Mutating an antibody Fv against a Blastococcus ANTAR domain-containing protein

The target is an ANTAR domain-containing protein from Blastococcus: MIRPPSGDPSSTPRTGVEDVPVLDGAPHVFLPAEVTRLRGELAAAIEHTTNLEAALATNRRIGMAIGILMATRKIAEDVAFEALRDASMQRNEKLRDVAEDVIHTGTLE

The starting Fv, with each chain numbered sequentially, is: VH: QVQLVQSGAEVKKPGSSVKVSCKASGGLPRYLDISWVRQAPGQGLEWMGGILPAYGDINYAQKFQGRVTITADESTSTAYMELSSLRSEDTAVYYCAREDEKSLAFGFWGQGTLVTVSS VL: DIQMTQSPSSLSASVGDRVTITCRASQSVSSYLNWYQQKPGKAPKLLIYAASSLQSGVPSRFSGSGSGTDFTLTISSLQPEDFATYYCQQDKYYPFTFGQGTKVEIK

The predicted pose of the binder on its target:
């Protein structure tokens, strides 16, 4: 198909299969099973992207805490990381939570 | 959609070891914890330990320190829990559980693996 | 280790009842308190996180409250699918610990 069909029907939602004017193929409309499959693939791709973004956000917060310690204590990255991990172990707290404390207070005690 | 699929049930003798696997369909979270939680028959839930894969940060409940080993293999998207020196009181369902990125609580659970320790 | 004590250990209720379950931590866990539902033969299901936040896909009849040491799970109008065992869990300090559970049974 060169162009998706111009589908702007007054819509009544359908159970389990969104017609969506995305029905298109040879013939010029997408089959219901094909629409269901494409929606599943899109949902999976969106979920994967969201998971990656969340994972990267957590890494950024830990990295920010490391950067703060490097700058304020004038220490190398690996020393700053070990300081966070040591504090996590001493406090029995998640590494992520210790990092957030550093971000909010500017220090590690 | 994250799914955690665990290895099958096992029957073990006292003194032996068991290694349970947990495969994550969306990949192992590098910056979110994967933990192991067990439940003895008719009992409550007990956290055993967890791993934050990207940093190699592993934490064990003191009760299991020395007997439990938790590892992760990112190339196969699989986490492992090995419990050694098994006793009859280790008979339980063993769950893997993964933090959900929004809640940061255990939003995803494997189906559980029954480990029976009997002579 | 932080001990989590739930009350009651079990209760019987009818469909439509308001159900309240309490959880007490042996020391402050701030708002690092989660609630799970577990049905026989199934893995636990997260209901409430951070003391009062509703997990996606969980009906709004479930609510959580509290901070520090005292927490409450409320089911405003019990439904047939809510007969299960409920657990609180703290995740502020390692080891993460669960309450002993509250079994909610049909009257």
């Amino acid at each position: 198909m060169i162009r998706p069909p111009s589908g702007d029907p007054s819509s009544t939602p359908r159970t389990g299969v969104e017609d969506v004017p995305v029905l298109d193929g040879a013939p010029h409309v997408f089959l219901p099973a094909e629409v269901t499959r494409l929606r599943g693939e899109l949902a999976a791709a969106i979920e994967h992207t969201t998971n990656l973004e969340a994972a990267l956000a957590t890494n950024r917060r830990i990295g920010m805490a490391i950067g703060i310690l490097m700058a304020t204590r004038k220490i190398a990255e690996d020393v700053a990381f070990e300081a966070l991990r040591d504090a996590s172990m001493q406090r029995n707290e998640k590494l992520r939570d210790v990092a957030e404390d550093v971000i909010h207070t500017g220090t590690l005690e | 959609q994250v799914q955690l699929v665990q290895s099958g049930a096992e029957v073990k003798k006292p003194g032996s070891s068991v290694k349970v696997s947990c495969k994550a369909s969306g990949g192992l979270p590098r910056y979110l914890d994967i933990s192991w939680v067990r439940q003895a028959p008719g009992q409550g839930l007990e956290w055993m330990g967890g791993i934050l894969p990207a940093y190699g940060d592993i934490n064990y409940a003191q009760k299991f320190q020395g007997r439990v080993t938790i590892t992760a293999d990112e190339s196969t998207s699989t986490a492992y829990m090995e419990l050694s020196s098994l006793r009859s009181e280790d008979t339980a369902v063993y769950y893997c559980a993964r933090e959900d990125e929004k809640s940061l609580a255990f939003g995803f659970w494997g189906q559980g693996t029954l480990v029976t320790v009997s002579s | 280790d932080i001990q989590m004590t739930q009350s009651p250990s079990s209760l019987s209720a009818s469909v439509g009842d308001r159900v309240t379950i309490t959880c007490r931590a042996s020391q402050s866990v701030s708002s690092y308190l989660n609630w799970y539902q577990q049905k026989p033969g199934k893995a636990p299901k997260l209901l409430i996180y951070a003391a009062s936040s509703l997990q996606s896909g969980v009906p709004s009849r479930f609510s959580g409250s509290g901070s520090g040491t005292d927490f409450t799970l409320t089911i405003s109008s019990l439904q047939p699918e809510d007969f299960a065992t409920y657990y609180c869990q703290q995740d502020k300090y390692y080891p993460f610990t669960f309450g002993q559970g509250t079994k909610v049974e049909i009257k």

All structures and binding outcomes here are computed, and none has been checked by experiment.

Heavy-chain Y55 hydrogen-bonds to target N59 and rests against I62, F81 and L95. What does Y55D do to binding? It is predicted to impair it. The variant cannot be placed reliably on the target, so its contacts are unknown. A short, charged side chain probably suits this hydrophobic patch poorly. The starting design remains the parent, the best design so far.

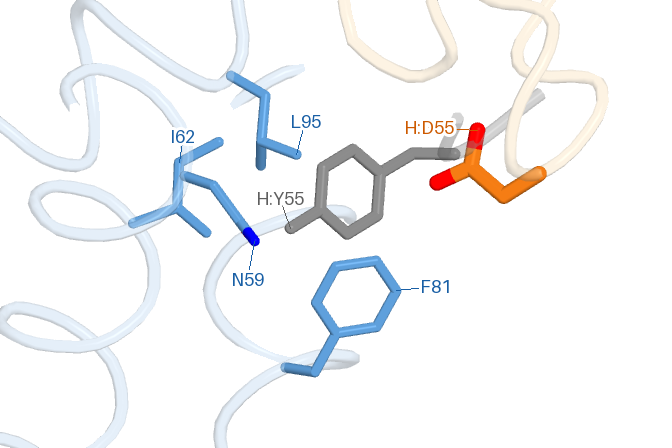
Heavy-chain Y55D, with the old side chain gray, the new one orange, and target N59, I62, F81 and L95 blue. Only one of the repeated predictions is pictured each time, with dashes for its possible hydrogen bonds; the text follows the consensus of the predictions, so the two can differ.

Light-chain Y32 lies against target D97. Would the Fv bind better or worse after Y32I? Neither: predicted binding is similar, and the parent stays. Isoleucine makes no consistent contact, which suggests that the ring contributes little.

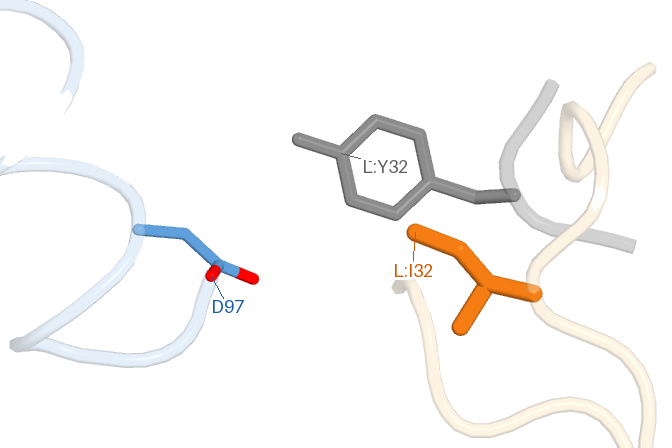
Light-chain Y32I beside target D97.

Heavy-chain Y31 touches target N59. Does Y31M loosen the hold on the target? No, the modelled hold is about the same, so the parent is unchanged. Methionine reaches target N59 and I62, and heavy-chain E101 meets target N51, but heavy-chain Y55 loses I62. These shifts may cancel out.

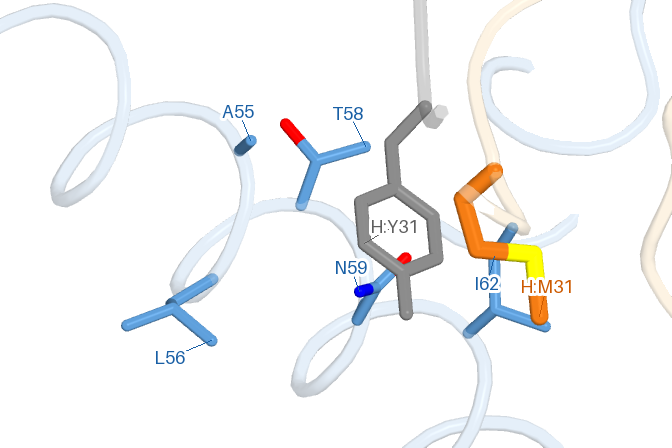
Heavy-chain Y31M with target A55, L56, T58, N59 and I62.

Light-chain Y32 still offers target D97 an uncharged ring. Would one expect Y32K to bind less well than the parent? No, better binding is expected, and this becomes the parent. Lysine forms a salt bridge with D97, and heavy-chain L104 gains a backbone hydrogen bond to target K94. Since isoleucine makes no difference here, the benefit likely comes from the positive charge rather than removal of the ring.

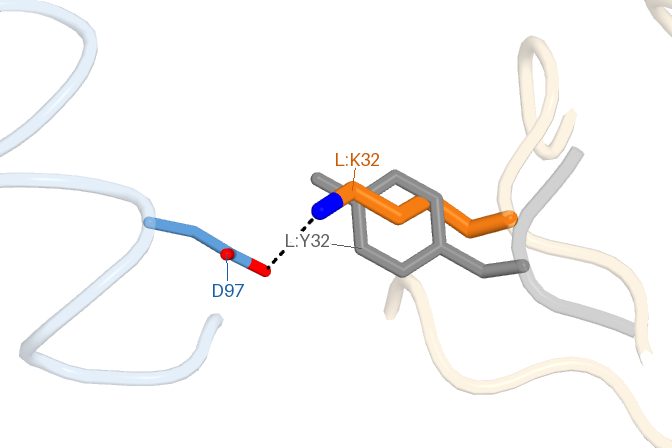
Light-chain Y32K beside target D97.

Heavy-chain Y55 contacts target N59, I62, F81 and L95. Does the Fv bind better with Y55V? Yes, predicted binding improves, and the mutation is kept. Valine sits against target R85 while heavy-chain Y31 picks up I62 and F81, although heavy-chain E99 loses its salt bridge to target R96. A compact residue may let neighbors settle in while remaining nonpolar, unlike aspartate.

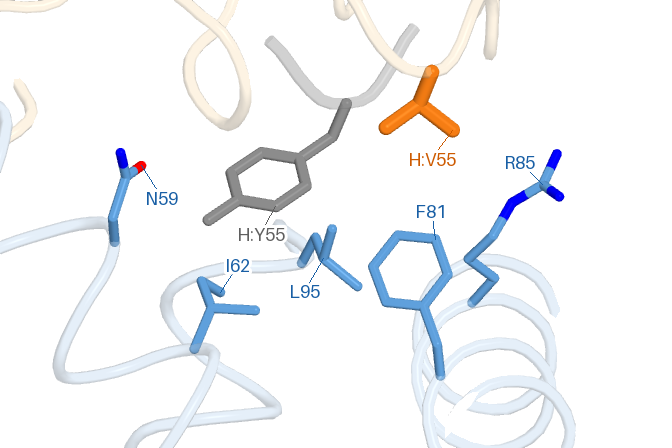
Heavy-chain Y55V with target N59, I62, F81, R85 and L95.

Light-chain Y94 lies along target N92, E93 and K94, with a hydrogen bond between its backbone and that of N92. What follows from Y94D? Much weaker engagement is predicted, and the parent stands. No dependable binding position emerges. Aspartate probably sacrifices the ring's broad contact and may repel target E93.

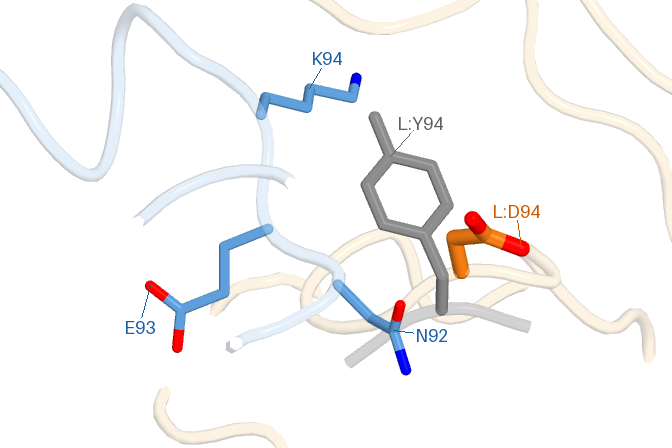
Light-chain Y94D with target N92, E93 and K94.

Heavy-chain L32 touches target R96. How does L32Y affect binding? It impairs predicted binding severely and is dropped. Tyrosine keeps R96, reaches target A55 and hydrogen-bonds to target T58. Among other shifts, heavy-chain Y31 and E99 gain bonds to R96, while heavy-chain E101 loses its hydrogen bond to T58. The larger ring may disturb its neighbors, but the contacts do not explain so large a loss.

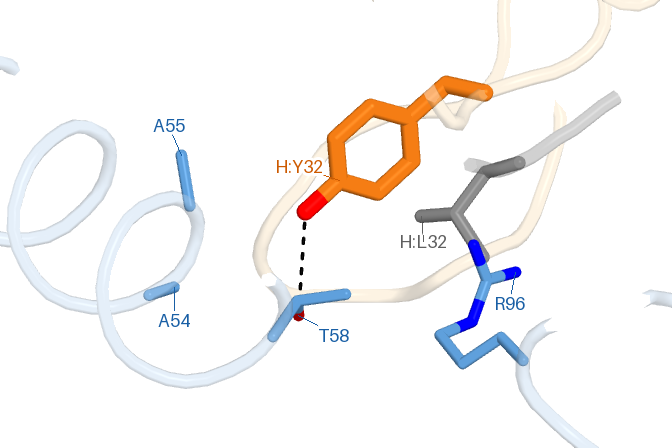
Heavy-chain L32Y with target A54, A55, T58 and R96.

Heavy-chain L52 rests on target L95. Would binding be better or worse after L52T? Apparently worse, by the prediction, so leucine stays. Threonine has no lasting contact with the target and is probably too short and polar to replace this hydrophobic pairing.

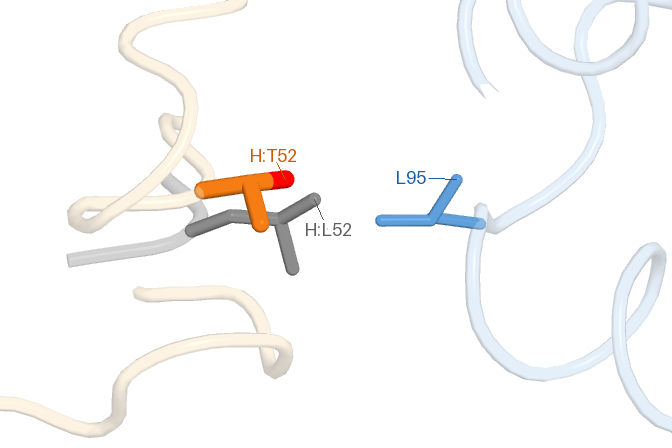
Heavy-chain L52T beside target L95.

Heavy-chain V55 touches target R85, and light-chain D91 forms a salt bridge with target K94. Does heavy-chain V55I + light-chain D91E reduce the hold? Yes, the computed hold is weaker, and neither mutation is kept. Isoleucine touches target F81 instead, and glutamate preserves the bridge, but heavy-chain L52 and E99 lose their packing against target L95 and K94, respectively. The extra bulk may crowd the site, though this step cannot separate the two effects.

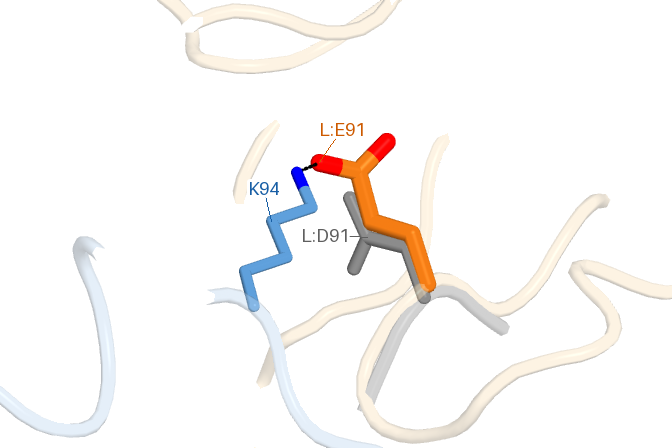
Light-chain D91E beside target K94.

Heavy-chain D57 pairs with target R85, while heavy-chain E101 touches target A54 and A55 and hydrogen-bonds to T58. Should D57Q + E101D bind less well than the parent? No, better binding is predicted, and both are carried forward. Glutamine trades the salt bridge for a hydrogen bond to target S88 and contact with M89. Aspartate retains A54 and T58, and heavy-chain V55 adds target F81. The overall fit may be closer, but neither mutation can take sole credit.

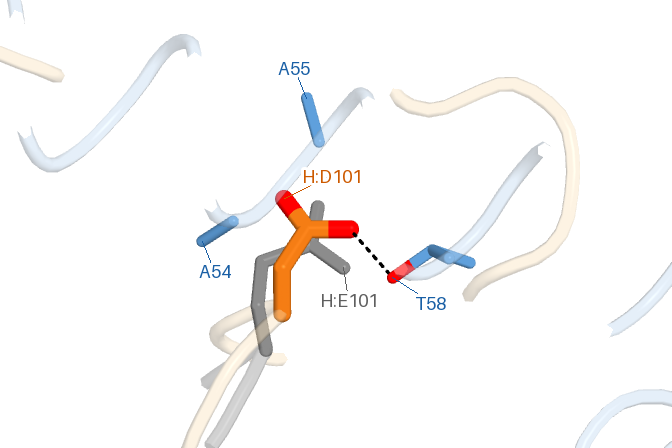
Heavy-chain E101D with target A54, A55 and T58.

Heavy-chain Q57 now meets target S88 and M89, and light-chain D91 still pairs with target K94. Does heavy-chain Q57D + light-chain D91S bind better? No, it is predicted to bind worse, and the parent is retained. Aspartate regains the bridge to target R85, serine only grazes target K94 and D97, and heavy-chain L32 loses target R96. Giving up the glutamine contacts, the charge pair with K94, or both could be responsible.

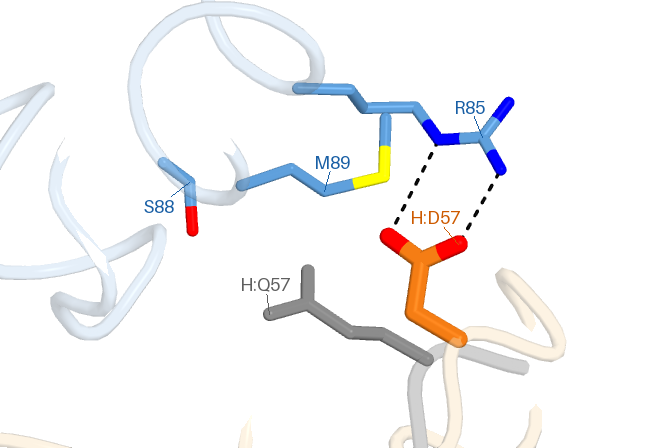
Heavy-chain Q57D with target R85, S88 and M89.

Heavy-chain L104 touches target R96 and makes a backbone hydrogen bond to target K94, the partner of light-chain D91. What is the consequence of heavy-chain L104R + light-chain D91R? Predicted engagement is far weaker, and both are discarded. The modelled complex is too uncertain to assign contacts, but two added positive charges near K94 and R96 plausibly cause repulsion.

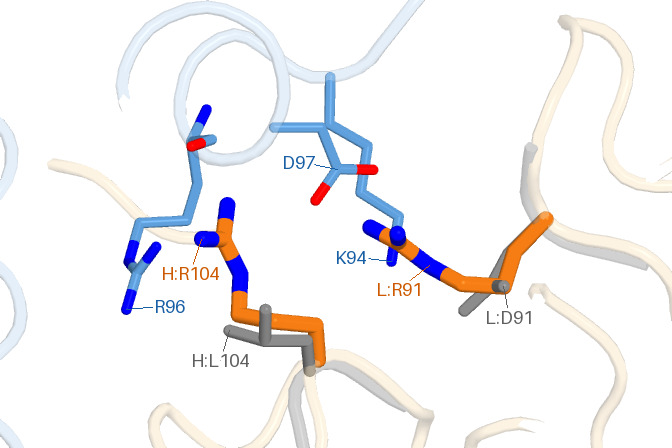
Heavy-chain L104R + light-chain D91R, laid onto the earlier design's pose, with target K94, R96 and D97.

Light-chain K32 bridges to target D97 but also lies near the like-charged target K94. What does K32Y do to binding? It impairs it in the prediction, so lysine stays. Tyrosine touches D97 without pairing charges, and light-chain K92 loses a salt bridge to target E93. The attraction to D97 seems to outweigh any repulsion from K94.

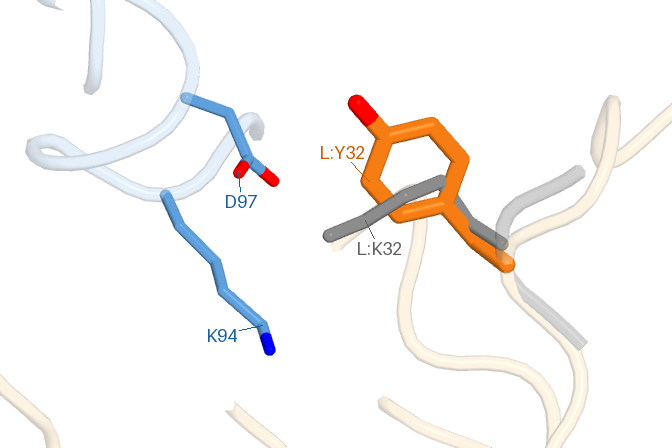
Light-chain K32Y with target K94 and D97.

Heavy-chain V55 sits against target F81 and R85. Would the Fv bind better or worse after V55Y? Worse, the model suggests, and valine is kept. Tyrosine touches only F81, while heavy-chain L32 loses target R96 and light-chain Y94 loses target K94. Its bulk may shift the Fv enough to loosen contacts elsewhere.

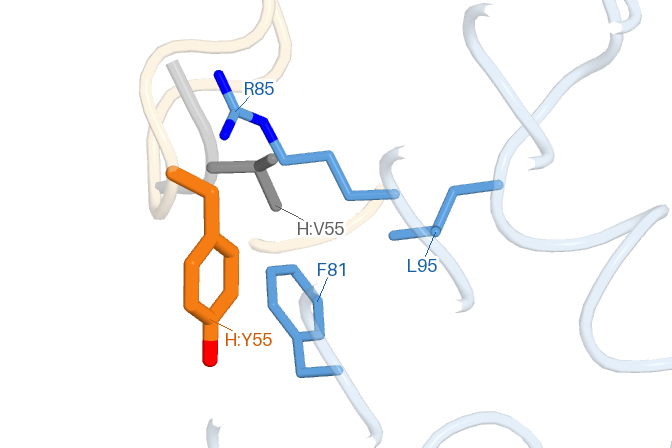
Heavy-chain V55Y with target F81, R85 and L95.

Heavy-chain Q57 hydrogen-bonds to target S88 and touches M89. Does Q57Y weaken the hold? Yes, the predicted hold falls sharply, and glutamine stays. Tyrosine nevertheless keeps both interactions and adds a hydrogen bond to the backbone of M89, so the contacts leave this result unexplained.

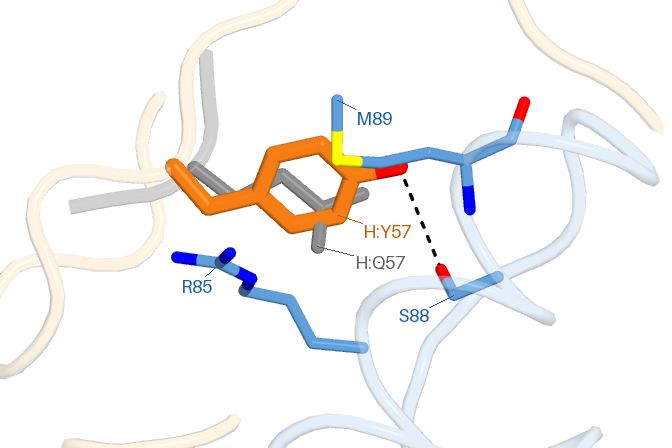
Heavy-chain Q57Y with target R85, S88 and M89.

Heavy-chain L52 contacts target L95, and heavy-chain G56 just brushes target R85. Would one anticipate weaker binding from L52F + G56I? Yes, far weaker binding is expected, and the parent stands. Phenylalanine keeps L95, and isoleucine finds no stable partner. Heavy-chain L32 loses target R96, and light-chain Y94 loses target K94. Either the larger ring or the loss of a flexible glycine could distort the loop.

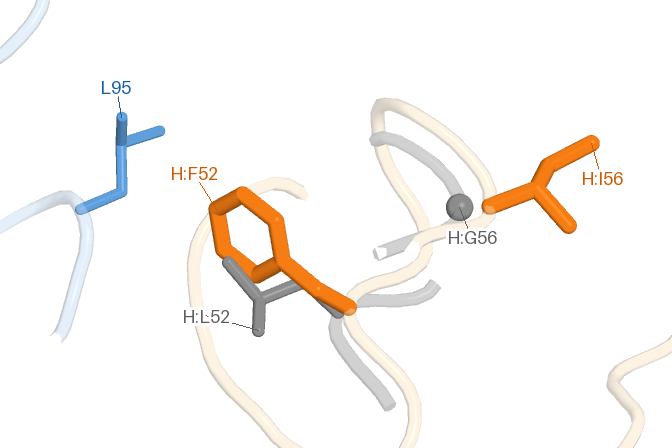
Heavy-chain L52F + G56I beside target L95.

Light-chain Y93 rests against target E93. Does the Fv bind better with Y93F? No, predicted binding is about the same, and the mutation is not adopted. Phenylalanine makes the same contact, suggesting that the hydroxyl is dispensable.

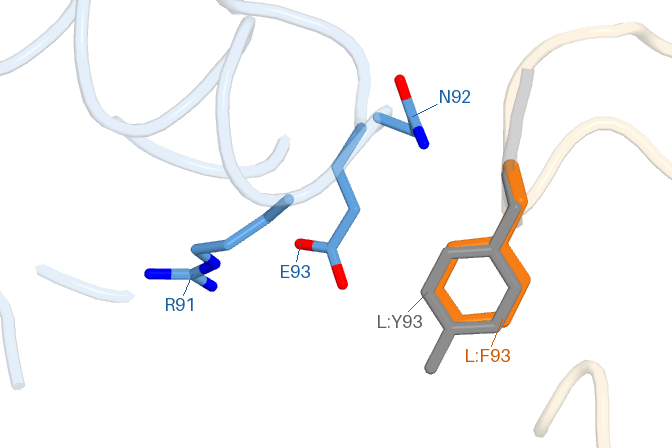
Light-chain Y93F with target R91, N92 and E93.

The best design carries heavy-chain Y55V + D57Q + E101D and light-chain Y32K. It is predicted to bind far better than the start, with moderate confidence in the modelled interface. Its sequence is: VH: QVQLVQSGAEVKKPGSSVKVSCKASGGLPRYLDISWVRQAPGQGLEWMGGILPAVGQINYAQKFQGRVTITADESTSTAYMELSSLRSEDTAVYYCAREDDKSLAFGFWGQGTLVTVSS VL: DIQMTQSPSSLSASVGDRVTITCRASQSVSSKLNWYQQKPGKAPKLLIYAASSLQSGVPSRFSGSGSGTDFTLTISSLQPEDFATYYCQQDKYYPFTFGQGTKVEIK

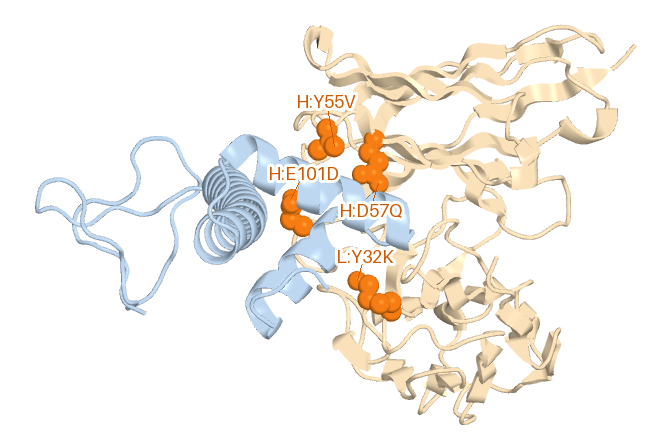
The final complex, with the target pale blue, the Fv pale orange, and side chains that differ from the start as orange spheres.

The predictions favor complementary charges around target K94 and D97: acids at light-chain 91 and heavy-chain 99, and lysine at light-chain 32. Alongside these, light-chain Y94 covers target N92 through K94, and heavy-chain L104 meets K94 and R96. Either tyrosine or phenylalanine serves at light-chain 93.

At target I62, F81 and L95, the favored arrangement is heavy-chain Y31, a compact nonpolar V55 and L52. Heavy-chain Q57 and D101, favored as a pair, supply hydrogen bonds to target S88 and T58.

The predictions disfavor aspartate at heavy-chain 55 or light-chain 94, threonine at heavy-chain 52, paired arginines facing target K94 and R96, tyrosine at heavy-chain 32, 55 or 57, and enlarging heavy-chain 52 and 56 together. A larger side chain can add contacts here and still lower predicted binding.